Interviewer: This site on a bacterial glyoxalase/fosfomycin resistance/dioxygenase domain-containing protein puts an acidic loop, arginines and a hydrophobic patch close together. A minibinder has to cover them while making up for the water that the charged groups lose.

The target sequence is: MFIVSLPIEDRSRSHAFYRSLGLRPVGPLAEDGLPEPLQFDLSEGARLMLVPKGGFGWVTGNRPVAPHGTSECLLGLSAPSEDALDDLVHRAQQAGAELVMKPAHRPWGYTAVVADPDDHAWMITVVPQNGAGSSSAS

The starting binder is: PPRLKLTPRQRRILKIVAKKFNAKGFKADPNNVQLLQDMVEYGVETMKDYGTYDEDASDEELAESVLFIVGMNRGSSSPRMKRVWAALLGKN

Predicted starting complex, target first:
Amino acid sequence: MFIVSLPIEDRSRSHAFYRSLGLRPVGPLAEDGLPEPLQFDLSEGARLMLVPKGGFGWVTGNRPVAPHGTSECLLGLSAPSEDALDDLVHRAQQAGAELVMKPAHRPWGYTAVVADPDDHAWMITVVPQNGAGSSSAS
Amino acid sequence: PPRLKLTPRQRRILKIVAKKFNAKGFKADPNNVQLLQDMVEYGVETMKDYGTYDEDASDEELAESVLFIVGMNRGSSSPRMKRVWAALLGKN
């Protein structure tokens, strides 16, 4: 299992945001109906874990959380088509994302970059299915 | 006061957990029955969800797991973690 753990300020806000990206929440639910810990499937064998900022140091040996407006890593998601990518970016912005790089054709494909409400950056790229490169439905 | 369903083993584990938190500078009262119940229930539920709960583990091993699980959720907005962390910080 590959796990990405990101520090967050607000569990409800992050839940709503990653749901708007179409990610599926997993794990046991707390009394408020949200997973505790807050977790989403990314893909088979990969999971996103969203850790309250106050608890993040517990597992990092008290290393400080990176300041807002900085990026140590750029996480990747794929979309099956340009239309699906545009829709995903729109949903992300409606859920509070900052648009860091607008959707455009680039040497590595049709790409956008968004930052989530805690400034974690996600690159979204169209990855063609079976070499066709067309919309597969979203 | 709530009628808790903690076993004698669970009570032993929680005294160890309270001692470990206090060694880190928190204010875990080992006689706070609600705190004990919230931590054990959450820790055991979480370990079972991960598939890592081992009832044959030592009391120390289970207490260490509860400590990490509760510690990692410091700042969670869930009602149970709010109660736990208020107690650990001496706010109730």

How do they meet?

Designer: Binder residues F21, K24, F26 and L67 gather around target W58, while the start of the binder's fourth helix faces target E31 and E36. All structures and effects on binding here are computed by a model, not measured.

Interviewer: What does D49E+V66I do?

Designer: Binder D49 rests against target P28, and V66 has no consistent partner on the target. Predicted binding is about the same, so the starting design stays. E49 still meets target P28 and I66 finds no steady contact, while binder R80 loses its salt bridge to target E36.

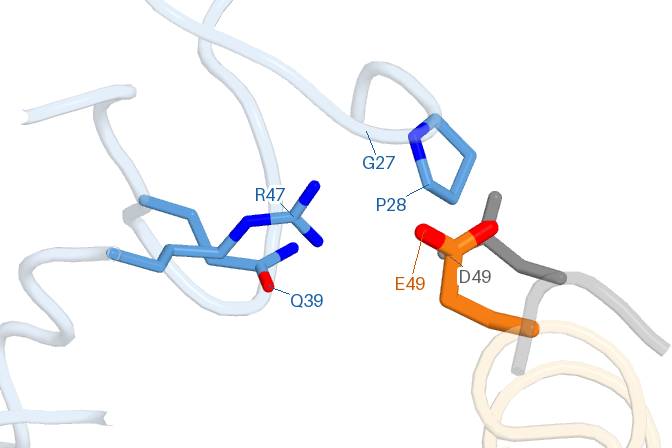
D49E near target P28, Q39 and R47, with the old side chain gray, the new one orange and target residues blue. Dashes in these pictures mark polar contacts in a single prediction; some don't hold up in repeat predictions, and the text doesn't count them.

Interviewer: And N73Y+S78D?

Designer: Binder N73 grazes target E36, P37 and P52, and S78 hydrogen-bonds to target E36. The pair is predicted to impair binding and is dropped. The model cannot place this variant reliably. Aspartate might repel the acidic loop, but this trial cannot separate the edits.

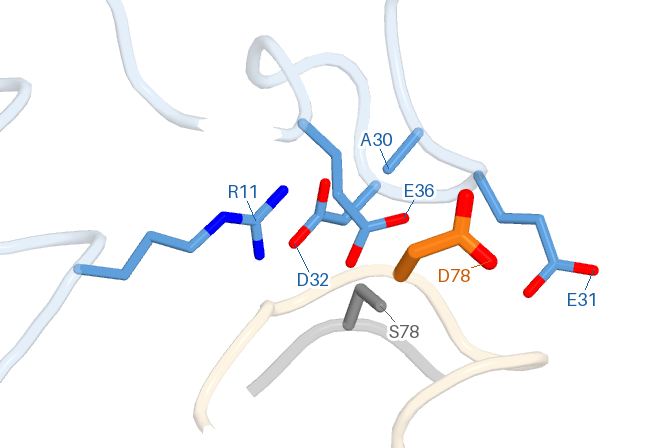
S78D laid onto the earlier design's pose, near target E31, D32 and E36.

Interviewer: What about Y42V, in the second helix?

Designer: The tyrosine lies against target E36. With valine, predicted binding is far stronger, making this the best design so far. V42 hardly reaches that glutamate, but binder E45 now meets target P28, binder M72 meets target P37, and binder F68 shifts from target W58 to V59. Removing the ring probably lets the surrounding surfaces settle together.

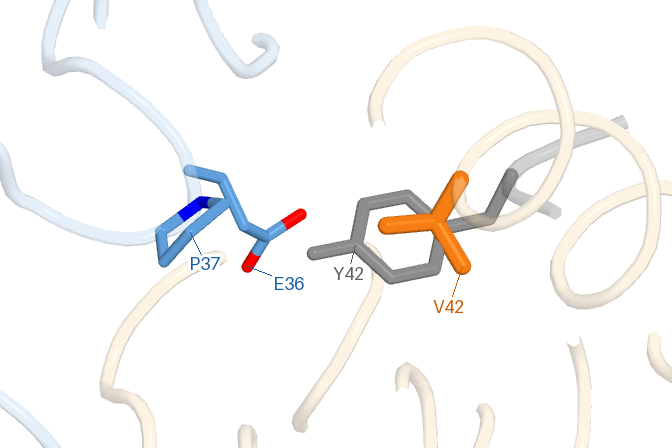
Y42V beside target E36 and P37.

Interviewer: With V42 in place, how does P79R fare?

Designer: P79, in the binder's fourth helix, sits against target E31 and D32. Predicted binding hardly changes, so proline stays. Arginine contacts target E31 and makes a backbone hydrogen bond to it, but binder R80 and R83 lose their bonds to that residue, which suggests an even trade.

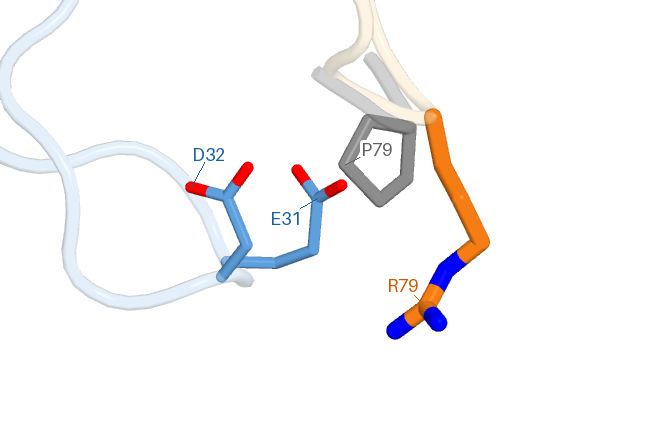
P79R beside target E31 and D32.

Interviewer: And P79H, replacing the same proline?

Designer: The model finds it about as likely to bind, and it is not kept. Histidine makes the same backbone bond to target E31, while binder R83 loses its salt bridge there.

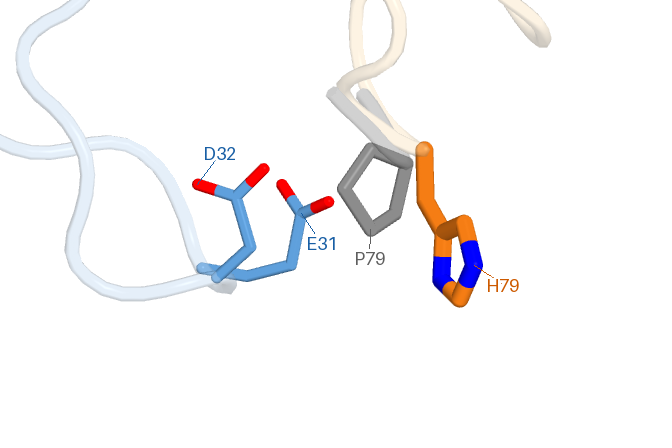
P79H with target E31 and D32.

Interviewer: What happens with M81R, further along that helix?

Designer: Methionine leans on target E36. Predicted binding is weaker with arginine, so M81 stays. Binder R81 and R80 both gain salt bridges to target E31, but binder D49 loses its bonds to target Q39 and R47, and binder E45 leaves target P28. The local gain may come at the second helix's expense.

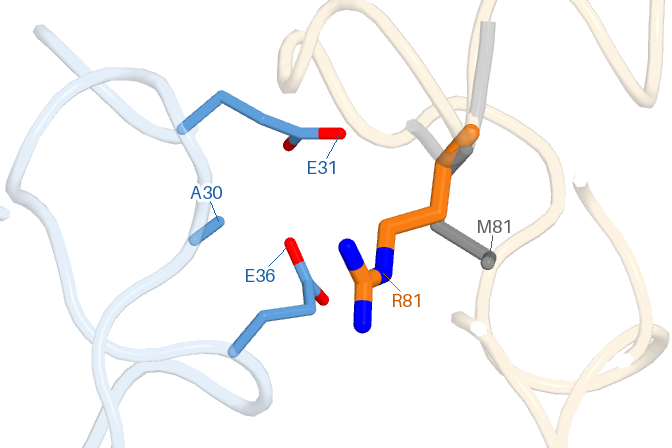
M81R near target A30, E31 and E36.

Interviewer: What does N73Y do alone?

Designer: This third-helix asparagine only brushes target E36, P37 and P52. The variant is far less likely to bind, by the model, and is set aside. Tyrosine presses on target E36 and P37, while binder E45, Y50 and M72 each lose packing. The ring seems to prop the surfaces apart.

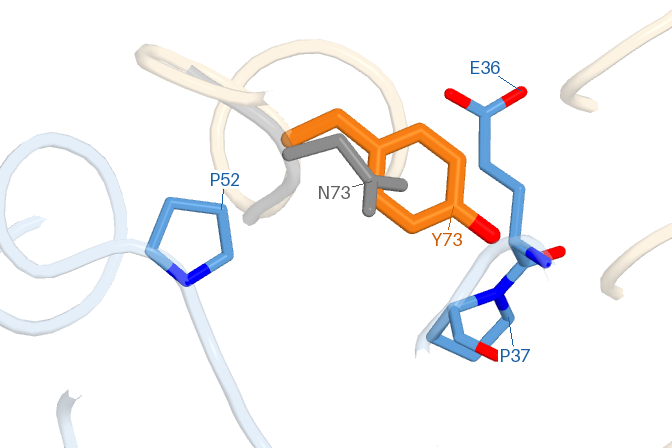
N73Y among target E36, P37 and P52.

Interviewer: How about P79K, at the proline facing target E31 and D32?

Designer: Predicted binding holds level, and proline remains. Lysine behaves like arginine, gaining a backbone bond to target E31 as binder R80 and R83 lose their bonds to it.

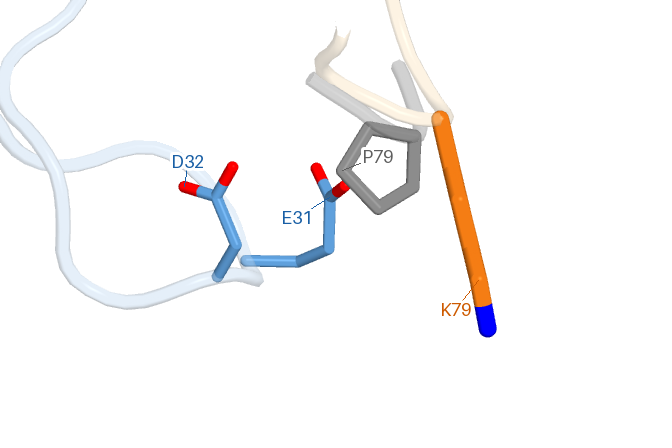
P79K next to target E31 and D32.

Interviewer: And G75V, in the loop before that helix?

Designer: Glycine just skims target P52. Valine is predicted to impair binding severely and is rejected. There is no dependable structure to read contacts from, but the loop may need glycine's small size or its unusual backbone angles.

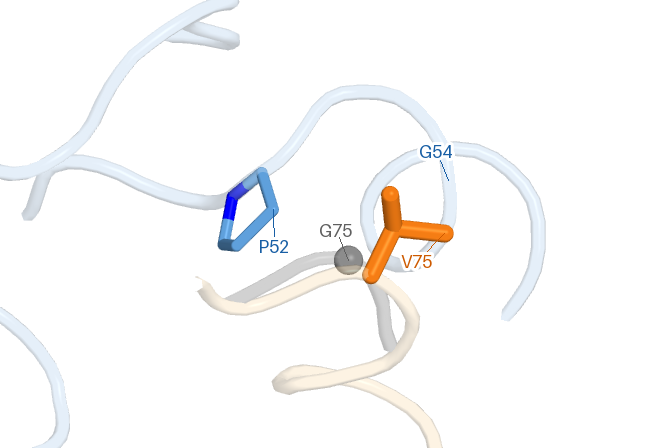
G75V near target P52 and G54.

Interviewer: What does S77D do in the same loop?

Designer: Serine hydrogen-bonds to target R11. The edit is predicted to improve binding and joins the best design so far. Aspartate forms a salt bridge with target R11 and hydrogen bonds to the side chain and backbone of target S12. These apparently outweigh repulsion from nearby target D10 and D32.

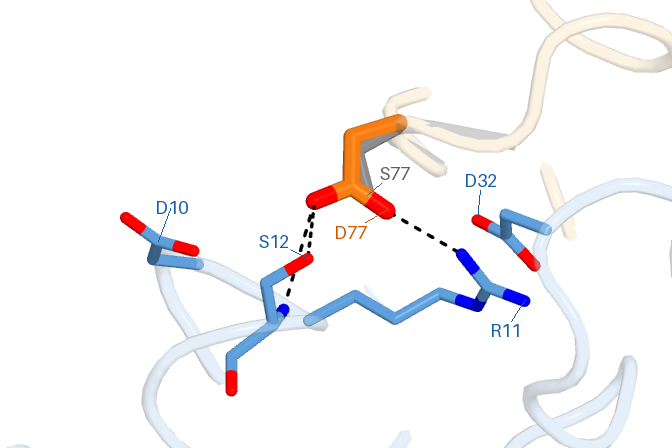
S77D among target D10, R11, S12 and D32.

Interviewer: What about reversing a charge with R83E?

Designer: Binder R83 forms a salt bridge from the fourth helix to target E31. Predicted binding is weaker, so arginine stays. Glutamate has no steady target contact, as might be expected of an acid facing an acidic loop.

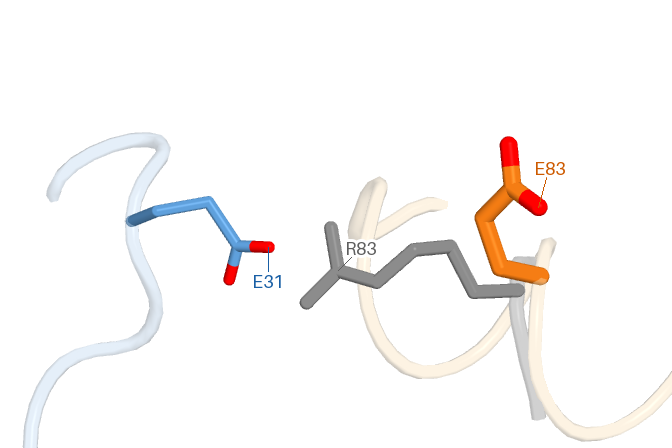
R83E with target E31.

Interviewer: And F68I, in the third helix?

Designer: Phenylalanine rests on target V59. Predicted binding is essentially unchanged, and F68 is retained. Isoleucine only grazes target W58 and V59, so the ring looks dispensable. Binder T46 gains contact with target P37, binder Y50 loses its hydrogen bond to target Q39, and binder W85 leaves target W58.

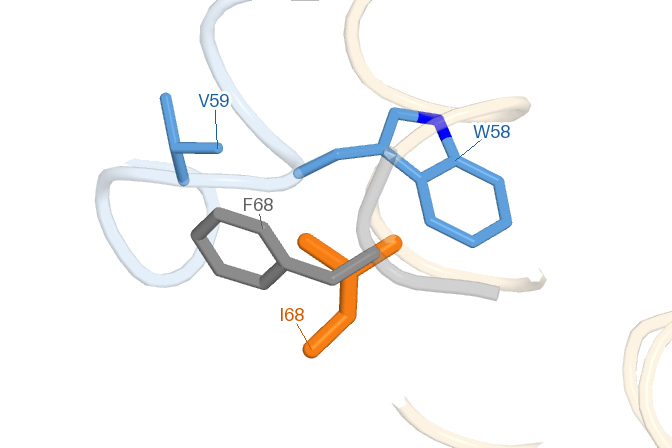
F68I beside target W58 and V59.

Interviewer: What about the combination Y50L+F68I?

Designer: Y50, in the binder's second helix, touches target I3, Q39 and M49, hydrogen-bonding to the glutamine, while F68 meets target V59. Predicted binding is stronger, and both edits are carried forward. The new side chains touch the target only lightly, but binder T46 gains target P37 and binder M72 gains target V51. Since F68I alone is neutral, Y50L appears to make the difference, at least alongside I68, perhaps by easing crowding.

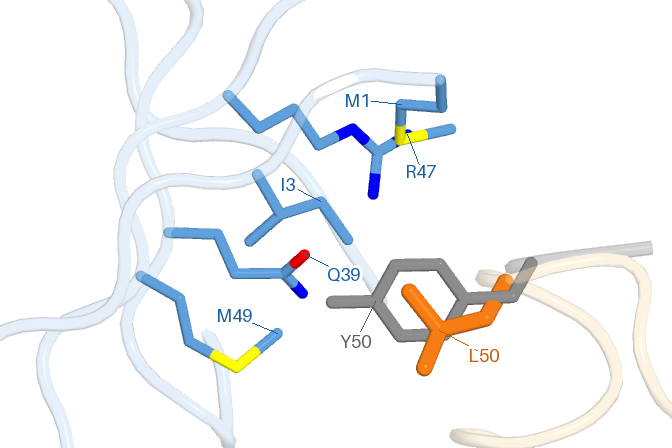
Y50L near target I3, Q39, R47 and M49.

Interviewer: How does S76F fare, back in the loop?

Designer: Serine hydrogen-bonds to target E36. With phenylalanine, predicted binding is far weaker, so S76 stays. The ring reaches target R11, P37, L38, V51 and P52, but cannot make serine's bond, and binder D77 loses its bonds to target S12. The extra packing probably distorts the loop's polar network.

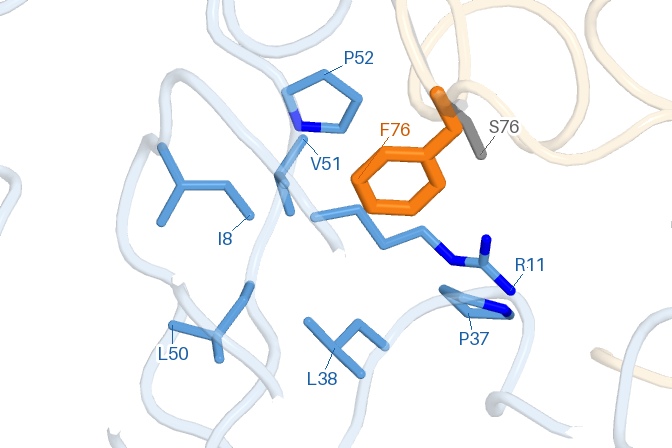
S76F among target R11, P37, L38, V51 and P52.

Interviewer: And I68L?

Designer: Isoleucine makes glancing contact with target W58 and V59. The model sees little difference in binding, so I68 remains. Leucine touches them just as lightly, although binder W85 returns to target W58.

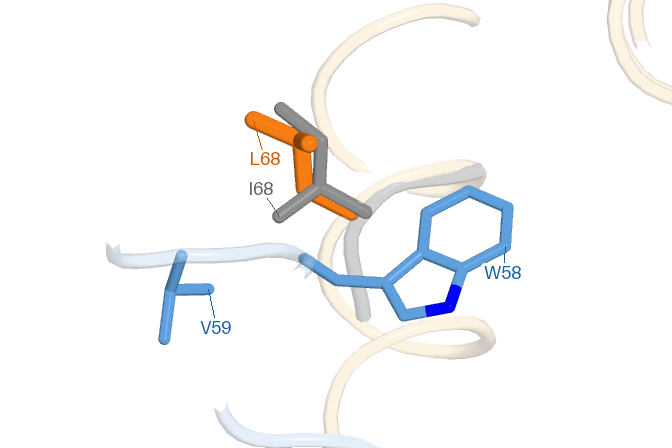
I68L with target W58 and V59.

Interviewer: What happens with R80Y, in the fourth helix?

Designer: Arginine has a backbone hydrogen bond to target E31 and a salt bridge with target E36. Tyrosine is predicted to impair binding and is dropped. It keeps the backbone bond and lies against target A30 and E36, but that packing seems a poor substitute for the charge pair.

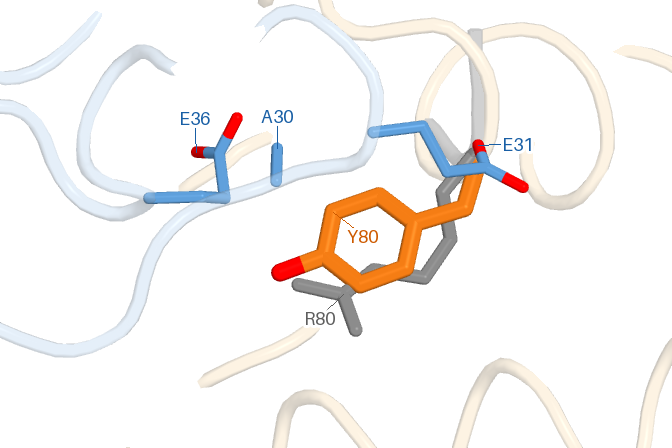
R80Y near target A30, E31 and E36.

Interviewer: What about I68Y, at the isoleucine skimming target W58 and V59?

Designer: It is about equally likely to bind, by the model, and is not adopted. Even tyrosine scarcely reaches those residues, and binder W85 again regains target W58 with no evident benefit.

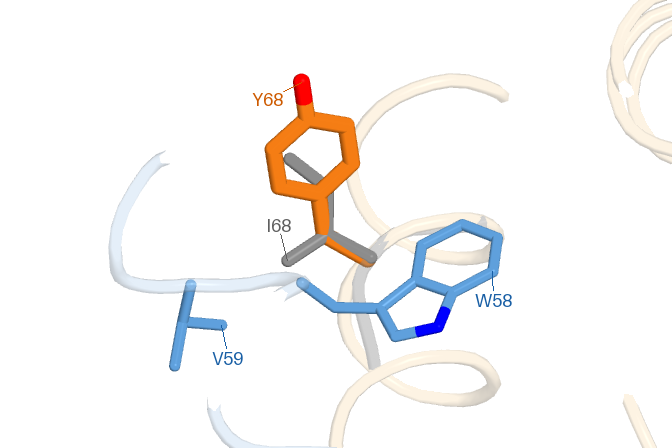
I68Y next to target W58 and V59.

Interviewer: And P79Y?

Designer: Proline still sits against target E31 and D32. Predicted binding is similar, so it stays. Tyrosine only brushes target E31, and binder R80 loses its backbone bond there. The contacts don't explain why those losses cost so little.

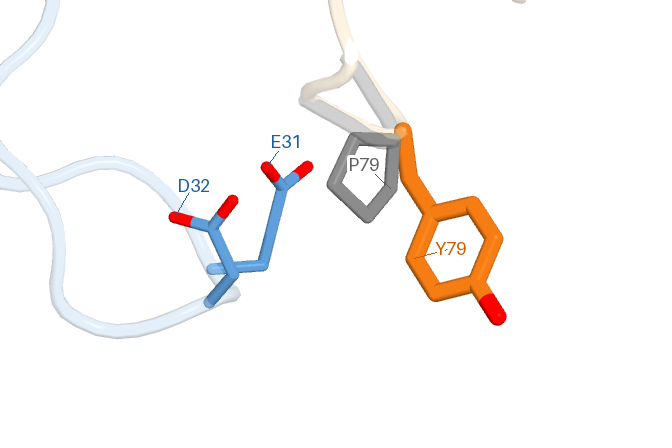
P79Y beside target E31 and D32.

Interviewer: Which design is best overall?

Designer: The one carrying Y42V+Y50L+F68I+S77D, whose predicted binding is far stronger than the starting binder's.

Its sequence is: PPRLKLTPRQRRILKIVAKKFNAKGFKADPNNVQLLQDMVEVGVETMKDLGTYDEDASDEELAESVLIIVGMNRGSDSPRMKRVWAALLGKN

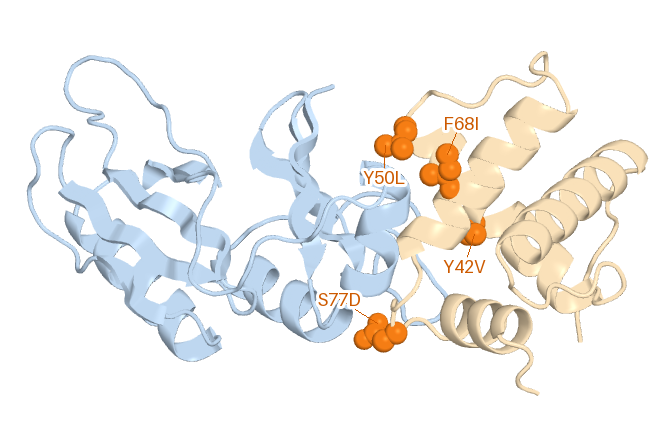
The final complex, with the target pale blue, the binder pale orange and side chains that differ from the start as orange spheres.

Interviewer: So what does this target want from a binder?

Designer: The predictions favor a compact polar loop: glycine at binder position 75, S76 and S78 hydrogen-bonding to target E36, and D77 engaging target R11 and S12. Beside it, they favor binder R80 and R83 pairing with target E36 and E31. In the modelled complex, binder F21, K24, F26 and L67 cover target W58, binder M72 packs against target P37, V51 and V59, and binder D49 bonds to target Q39 and R47.

Smaller aliphatic side chains are favored over tyrosine at binder position 42 and, alongside I68, at 50. Positions 68 and 79 tolerate every replacement tried. The predictions argue against bulk at 73, 75 or 76, against losing the positive charge at 80 or 83, and against arginine at 81, where new salt bridges come with lost contacts elsewhere.